# Substitutions in a minibinder against a Flavobacterium OmpA family protein

The starting design, a 93-residue minibinder, lay with its first strand paired to a strand of the target, an OmpA family protein from Flavobacterium. Its first helix covered the neighboring, largely hydrophobic surface.

Target sequence: MMKNNANMVIMVKSHTDNRGSDSFNMNLSDRRAKATVQYVISKGIAKDRIEGKGYGESEPKVQCDKCTTEEHAKNRRSEFMIVKK

Starting binder: GPRILQTVEIKFTNMTYSEVRRAVARFYRVIKPFFQYIVGEDEPEEINRLLKELERKFRKVLREAEAAEKAGKKFSGTVTLLVDALDLDADNQ

Modelled complex:
């Protein structure tokens, strides 16, 4: 019986808190996601095994207008989604 | 340089126990460079602390994934870490 190894890809989603403009945060988060991916690739991960995208403030973990420090820290996040291809 | 707290999440969705074991084993090649990037390569003690914390949390994930398999179910779960990361842009994130 031949054993198939699943092709696992890491999707990195980068998010900001809601301070700053939407367009600023979208650009910042996307630059960070891409920089993260490039750094990981430079350390030996194959480029088809990792992808990254920024989401700015569009997908908050906690919905708040005047967020506490702790709420901001929850929204400021990097998510590593383990995906099979 | 200046630092800011951020959350790091690792998400497993609808995976068999075997898949979780492989993902955990392979994930260290990705997460260590990531910690080096956001914490700084000049902070090896903090990076090692984060890696050890992650190892403890992954042991729990493995137990839960095994229990799910025994119940005839696939595993879903999230590991969360709080990281005192470099504020690379210093733009009041």
């Amino acid at each position: 019986m031949m054993k198939n190894n699943a092709n696992m890809v890491i999707m990195v989603k980068s998010h900001t808190d809601n301070r700053g403009s939407d367009s600023f945060n979208m650009n910042l988060s996307d630059r960070r996601a891409k920089a993260t991916v490039q750094y990981v690739i430079s350390k030996g991960i194959a480029k088809d095994r990792i992808e990254g995208k920024g989401y700015g403030e569009s997908e908050p973990k906690v919905q708040c207008d005047k967020c506490t420090t702790e709420e901001h820290a929850k929204n400021r996040r990097s998510e590593f989604m383990i995906v099979k291809k | 340089g200046p630092r800011i707290l951020q959350t790091v999440e690792i998400k497993f969705t609808n995976m068999t126990y075997s898949e979780v074991r492989r993902a955990v084993a392979r994930f260290y090649r990705v997460i260590k460079p990531f910690f080096q990037y956001i914490v700084g390569e000049d902070e090896p003690e903090e990076i090692n602390r984060l890696l050890k914390e992650l190892e403890r949390k992954f042991r729990k994930v493995l137990r839960e994934a095994e229990a799910a398999e025994k119940a005839g179910k696939k595993f879903s779960g999230t590991v969360t870490l709080l990281v005192d990361a470099l504020d690379l842009d210093a733009d009041n994130q």

All structures and binding effects were computed from models, not measured. Each round altered the template, the best binder so far, and was judged against it.

## Round 1

Ile31→Ala and Phe34→Met changed the binder's first helix. Both original residues packed against target Phe80, and Phe34 also met target Thr36 and Ser78. The pair showed a large loss of predicted affinity and was discarded.

Ala31 made no steady contact, while Met34 kept target Phe80 but traded its other partners for target Val40. The smaller side chains probably covered this patch less well, though their effects could not be separated.

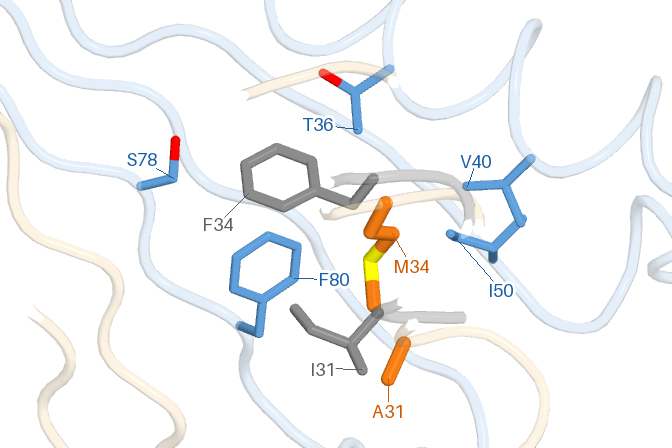
Ile31→Ala and Phe34→Met near target Thr36, Val40, Ser78 and Phe80, with old side chains gray, new ones orange and target residues blue. Here and below, any dashes link polar atoms that lie close in one sampled model; the discussion ignores those that don't recur across predictions.

## Round 2

Val8→Phe and Met15→Phe altered the first strand, where Val8 rested on target Phe80 and Met15 grazed target Met8 and Ile82. Together they probably left the binder binding much less tightly, and were dropped.

Phe8 met target Ser78 instead, Phe15 packed on target Ile82, and binder Lys11 lost its salt bridge to target Glu79. The bulky rings may have disturbed the strand's fit.

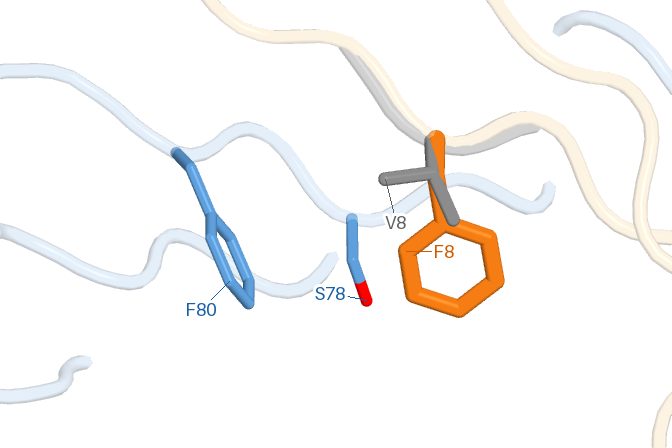
Val8→Phe beside target Ser78 and Phe80.

## Round 3

Gln6→His was combined with Gln93→Ile. Gln6 packed on target Arg76 and hydrogen-bonded to target Ser78; the terminal Gln93 brushed target Phe24 and Leu28. The pair was predicted to be neutral and was not kept.

His6 preserved both interactions and added others, including packing on target Arg77, while Ile93 found no steady partner. Histidine apparently filled glutamine's polar role.

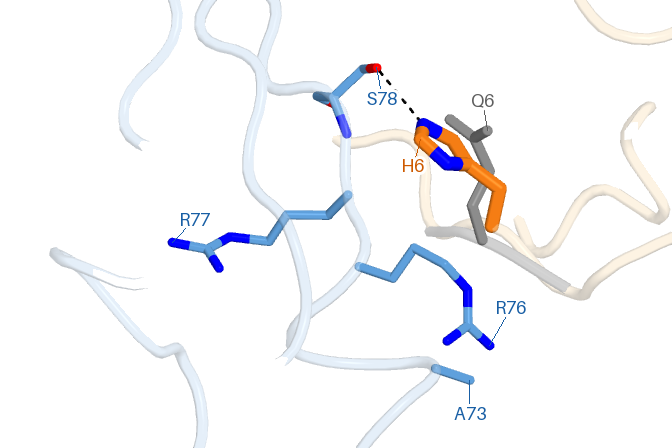
Gln6→His with target Ala73, Arg76, Arg77 and Ser78.

## Round 4

Phe34→Leu replaced only the ring lying against target Thr36, Ser78 and Phe80. The predicted effect was a reduction in binding, so the template stood.

Like methionine earlier, leucine touched target Val40 and Phe80 but lost Thr36 and Ser78. Hydrophobicity alone seemed insufficient: the site probably suited a broad, flat ring.

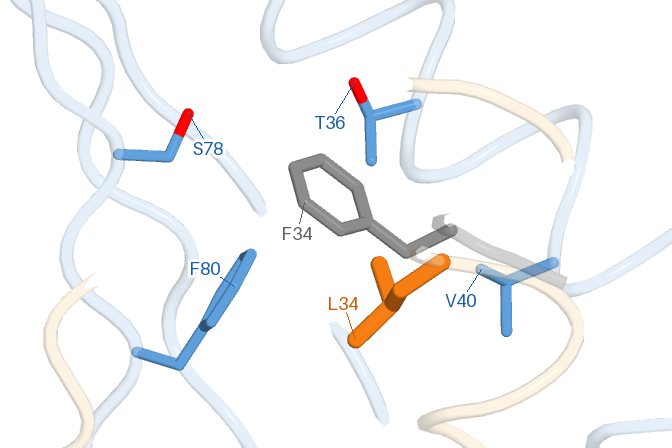
Phe34→Leu among target Thr36, Val40, Ser78 and Phe80.

## Round 5

Glu9→His removed a first-strand carboxylate that formed a salt bridge with target Lys61 and lay against the like-charged target Glu79. The substitution disfavored binding in the model and was rejected.

His9 kept the backbone hydrogen bonds to target Ser78 and Phe80 and packed on target Arg77 and Glu79. Losing the salt bridge probably outweighed any relief from repulsion.

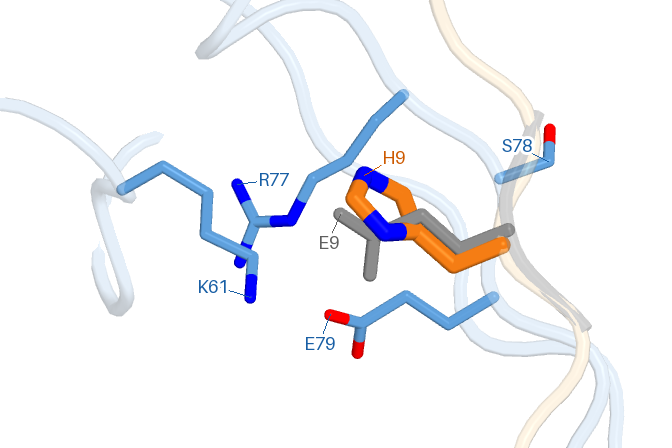
Glu9→His with target Lys61, Arg77, Ser78 and Glu79.

## Round 6

Pro33→Leu changed a first-helix residue touching target Tyr39, Val40 and Lys43. This binder showed a gain in predicted affinity and became the template.

Leu33 exchanged target Tyr39 for Ile45, and binder Phe27 and Val30 gained contacts with target Ile82 and Val40, respectively. Leucine may have suited this hydrophobic surface, or removing proline, which lacks a backbone NH, may have let the helix settle.

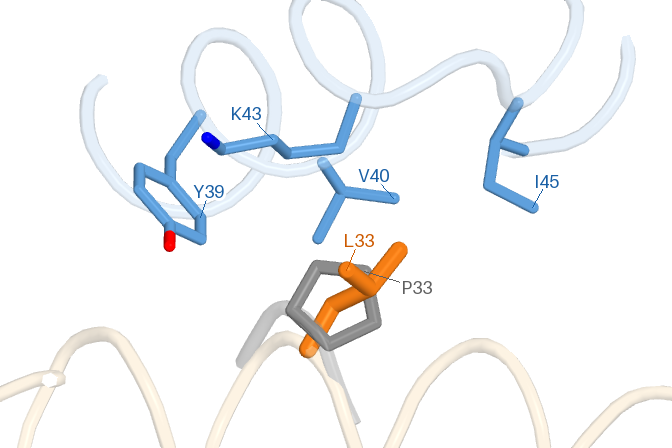
Pro33→Leu near target Tyr39, Val40, Lys43 and Ile45.

## Round 7

Leu82→Phe enlarged a second-strand residue that only skimmed target Ala73. It probably left binding just as tight and was not adopted. Phe82 made no steady target contact, suggesting a peripheral position.

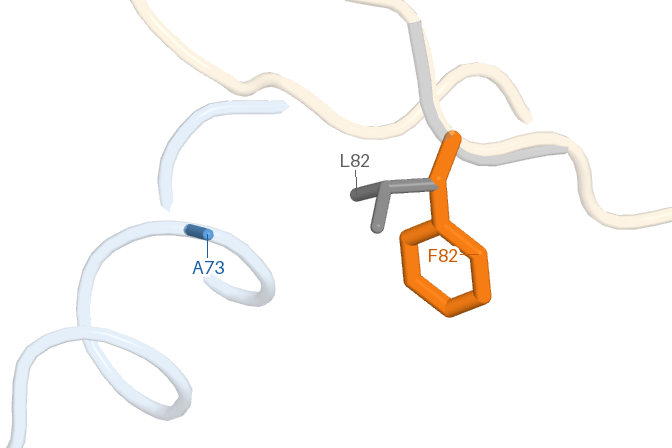
Leu82→Phe near target Ala73.

## Round 8

Glu9→Asp was paired with Arg26→Phe. Glu9 bridged to target Lys61. Arg26, in the first helix, hydrogen-bonded to the backbone of target Asn5 and Met8 but lay against the positively charged target Arg49. The pair was predicted to be favorable, and both substitutions entered the template.

Asp9 retained the salt bridge. Phe26 packed on target Met8, Val9, Ile10, Ile45 and Arg49, and binder Asn14, Met15 and Glu19 engaged target Lys85. Replacing a repelled charge with hydrophobic packing was a plausible explanation, but neither substitution was tested alone.

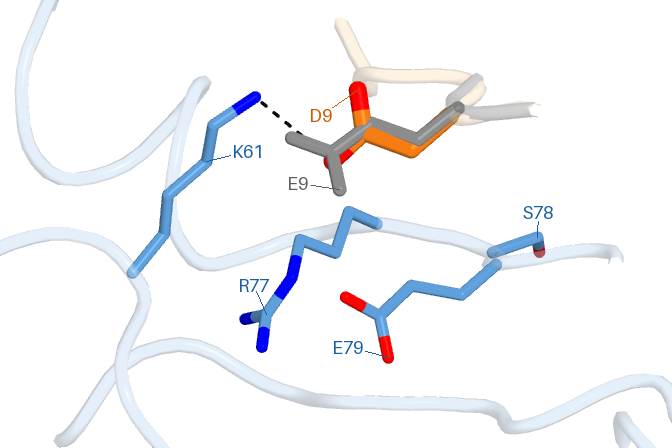
Glu9→Asp with target Lys61, Arg77, Ser78 and Glu79.

## Round 9

Leu5→Arg accompanied Arg29→Glu. Leu5 made a backbone hydrogen bond to target Arg76, and helical Arg29 sat near the like-charged target Arg49. The computed effect was neutral, leaving the template unchanged.

Arg5 kept that bond, which needs no particular side chain, and reached target Ala73. Glu29 removed the repulsion but formed no salt bridge, only grazing target Ile45.

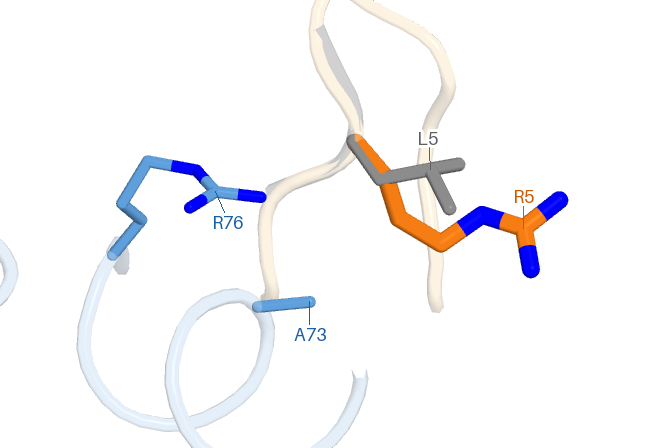
Leu5→Arg beside target Ala73 and Arg76.

## Round 10

Gln36→Ala shortened a helical residue that by now scarcely reached target Tyr39. It had a neutral influence on predicted binding and was set aside. Alanine made similarly slight contact, so the glutamine probably contributed little.

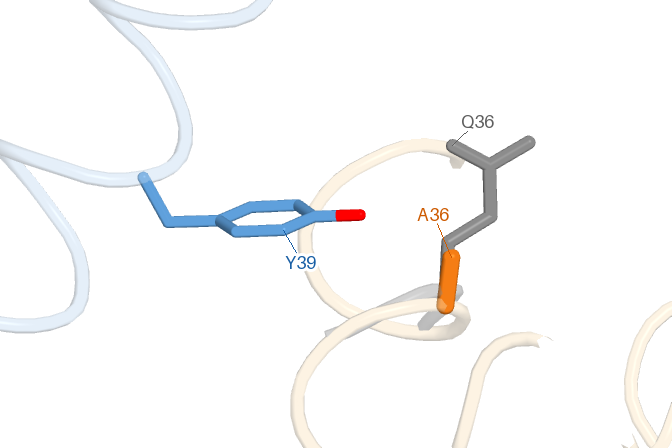
Gln36→Ala near target Tyr39.

## Round 11

Asp91→Gln removed a charge from the binder's tail, where it rested on target Phe24. Predicted affinity did not change, and the template was retained. Gln91 packed on the same ring, a contact that apparently needed no charge.

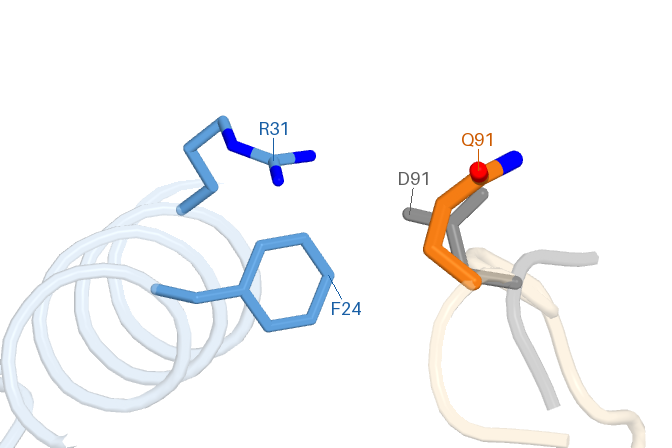
Asp91→Gln near target Phe24 and Arg31.

## Round 12

Arg29→Phe and Leu33→Lys replaced the charge near target Arg49 and the leucine covering target Val40, Lys43 and Ile45. The pair probably left binding about as tight and was not carried forward.

Lys33 touched only target Lys43, while Phe29 took up target Ile45. A gain may have offset a loss, or position 33 may mainly have needed to avoid proline.

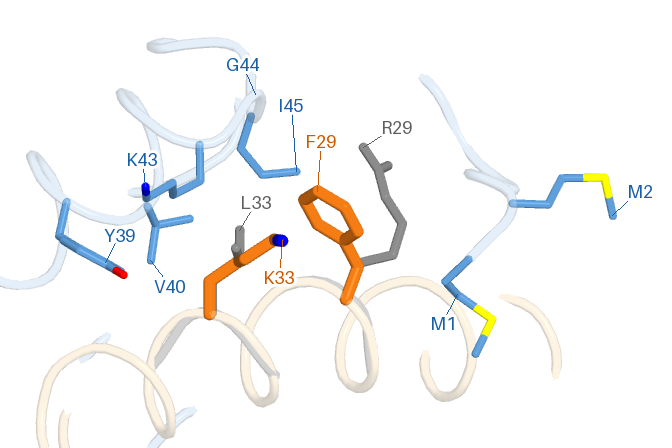
Arg29→Phe and Leu33→Lys near target Tyr39, Val40, Lys43 and Ile45.

## Round 13

Lys11→Ile changed a strand residue that packed on target Met81 and shared a backbone hydrogen bond with target Phe80. It was neutral for predicted binding and was not kept. Ile11 preserved both and also touched target Glu79, suggesting that lysine's charge was dispensable in this template.

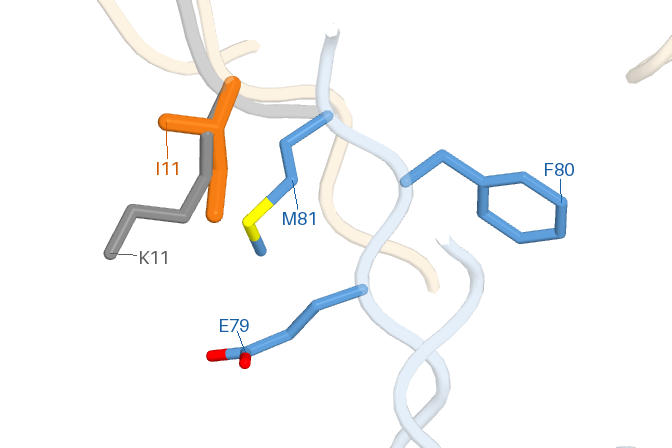
Lys11→Ile with target Glu79, Phe80 and Met81.

## Round 14

Arg29→Val was joined by Tyr37→Gln. Arg29 lay near target Arg49, and helical Tyr37 packed on target Ala35, Thr36 and Tyr39. The modelled effect on binding was neutral, so the template remained.

Val29 barely reached target Ile45. Gln37 lost target Ala35 but kept the other two partners and hydrogen-bonded to Thr36, perhaps compensating for the missing ring.

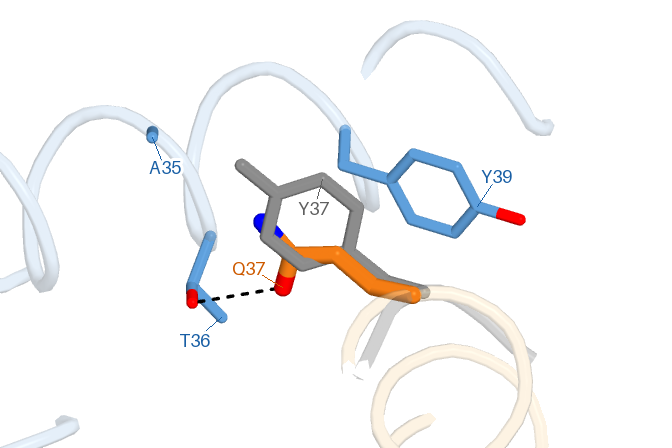
Tyr37→Gln beside target Ala35, Thr36 and Tyr39.

## Round 15

Met15→Leu was combined with Tyr37→Gln. Met15 packed on target Ile82 and Lys85, and Tyr37 on target Ala35, Thr36 and Tyr39. The pair had no evident influence on predicted binding and was dropped.

Leu15 retained only target Lys85, and Gln37 again hydrogen-bonded to target Thr36. Both positions seemed to allow some latitude.

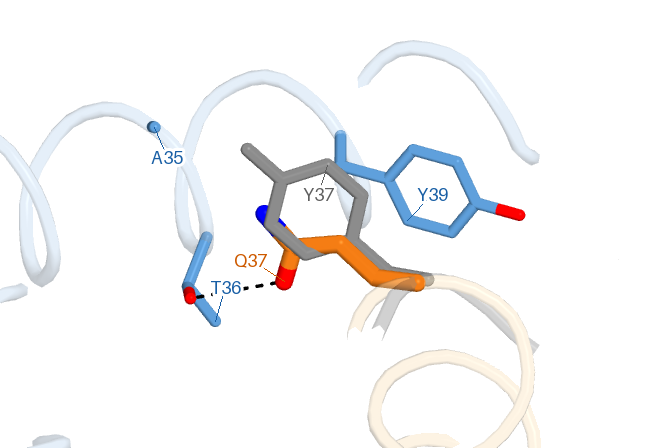
Tyr37→Gln with target Ala35, Thr36 and Tyr39, in the binder also carrying Met15→Leu.

## Round 16

Thr80→Asp placed a charge on the second strand, where threonine had just brushed target Lys61. Predicted affinity was essentially unchanged, and the template stood.

Asp80 formed a salt bridge with that lysine, and binder Asp9 gained one with target Arg77. The contacts did not explain why these brought no benefit.

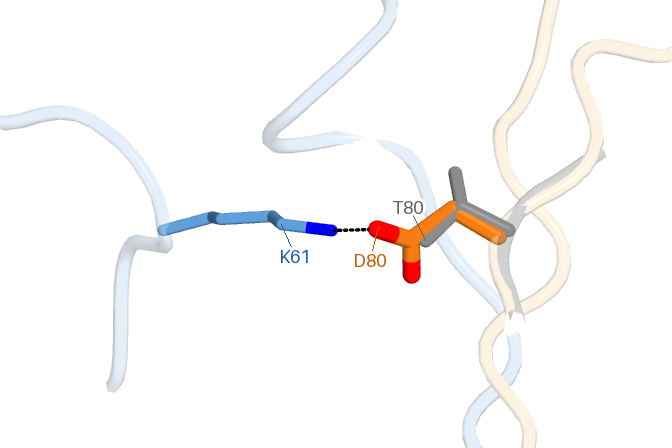
Thr80→Asp beside target Lys61.

## What the predictions favored

The best design carried Glu9→Asp, Arg26→Phe and Pro33→Leu. Its interface was modelled with confidence, and its predicted binding was far better than the starting design's.

Final binder: GPRILQTVDIKFTNMTYSEVRRAVAFFYRVIKLFFQYIVGEDEPEEINRLLKELERKFRKVLREAEAAEKAGKKFSGTVTLLVDALDLDADNQ

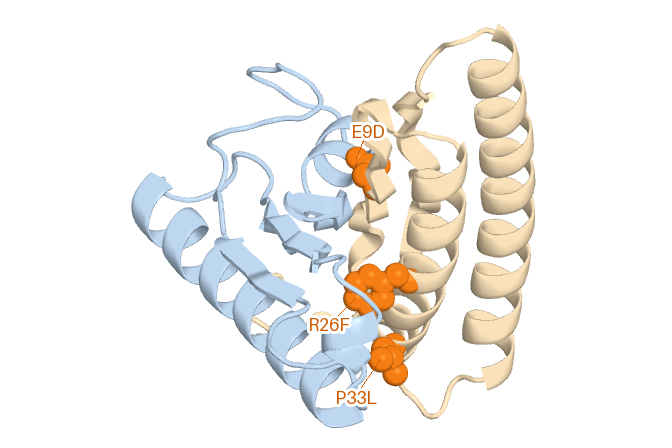
The final complex, with the target pale blue, the binder pale orange and side chains differing from the start as orange spheres.

The predictions favored a binder strand paired along target Arg76 to Phe80, with an acidic residue at binder position 9 facing target Lys61. Beside it, they favored a hydrophobic helix face over target Ile10, Val40, Ile45 and Phe80, with phenylalanine at binder position 34 and leucine rather than proline at 33. Binder Phe26, Val8 and Ile31 also appeared suitable, although each was varied only alongside another substitution. Binder Phe27, Val30 and the salt bridges to target Arg32 and Lys43 were never varied directly.

The changes to avoid were an aliphatic replacement for binder Phe34, loss of the acid at position 9, and paired substitutions that shrank positions 31 and 34 or put rings at 8 and 15. Extra contacts at the rim, even salt bridges, did not by themselves improve predicted binding.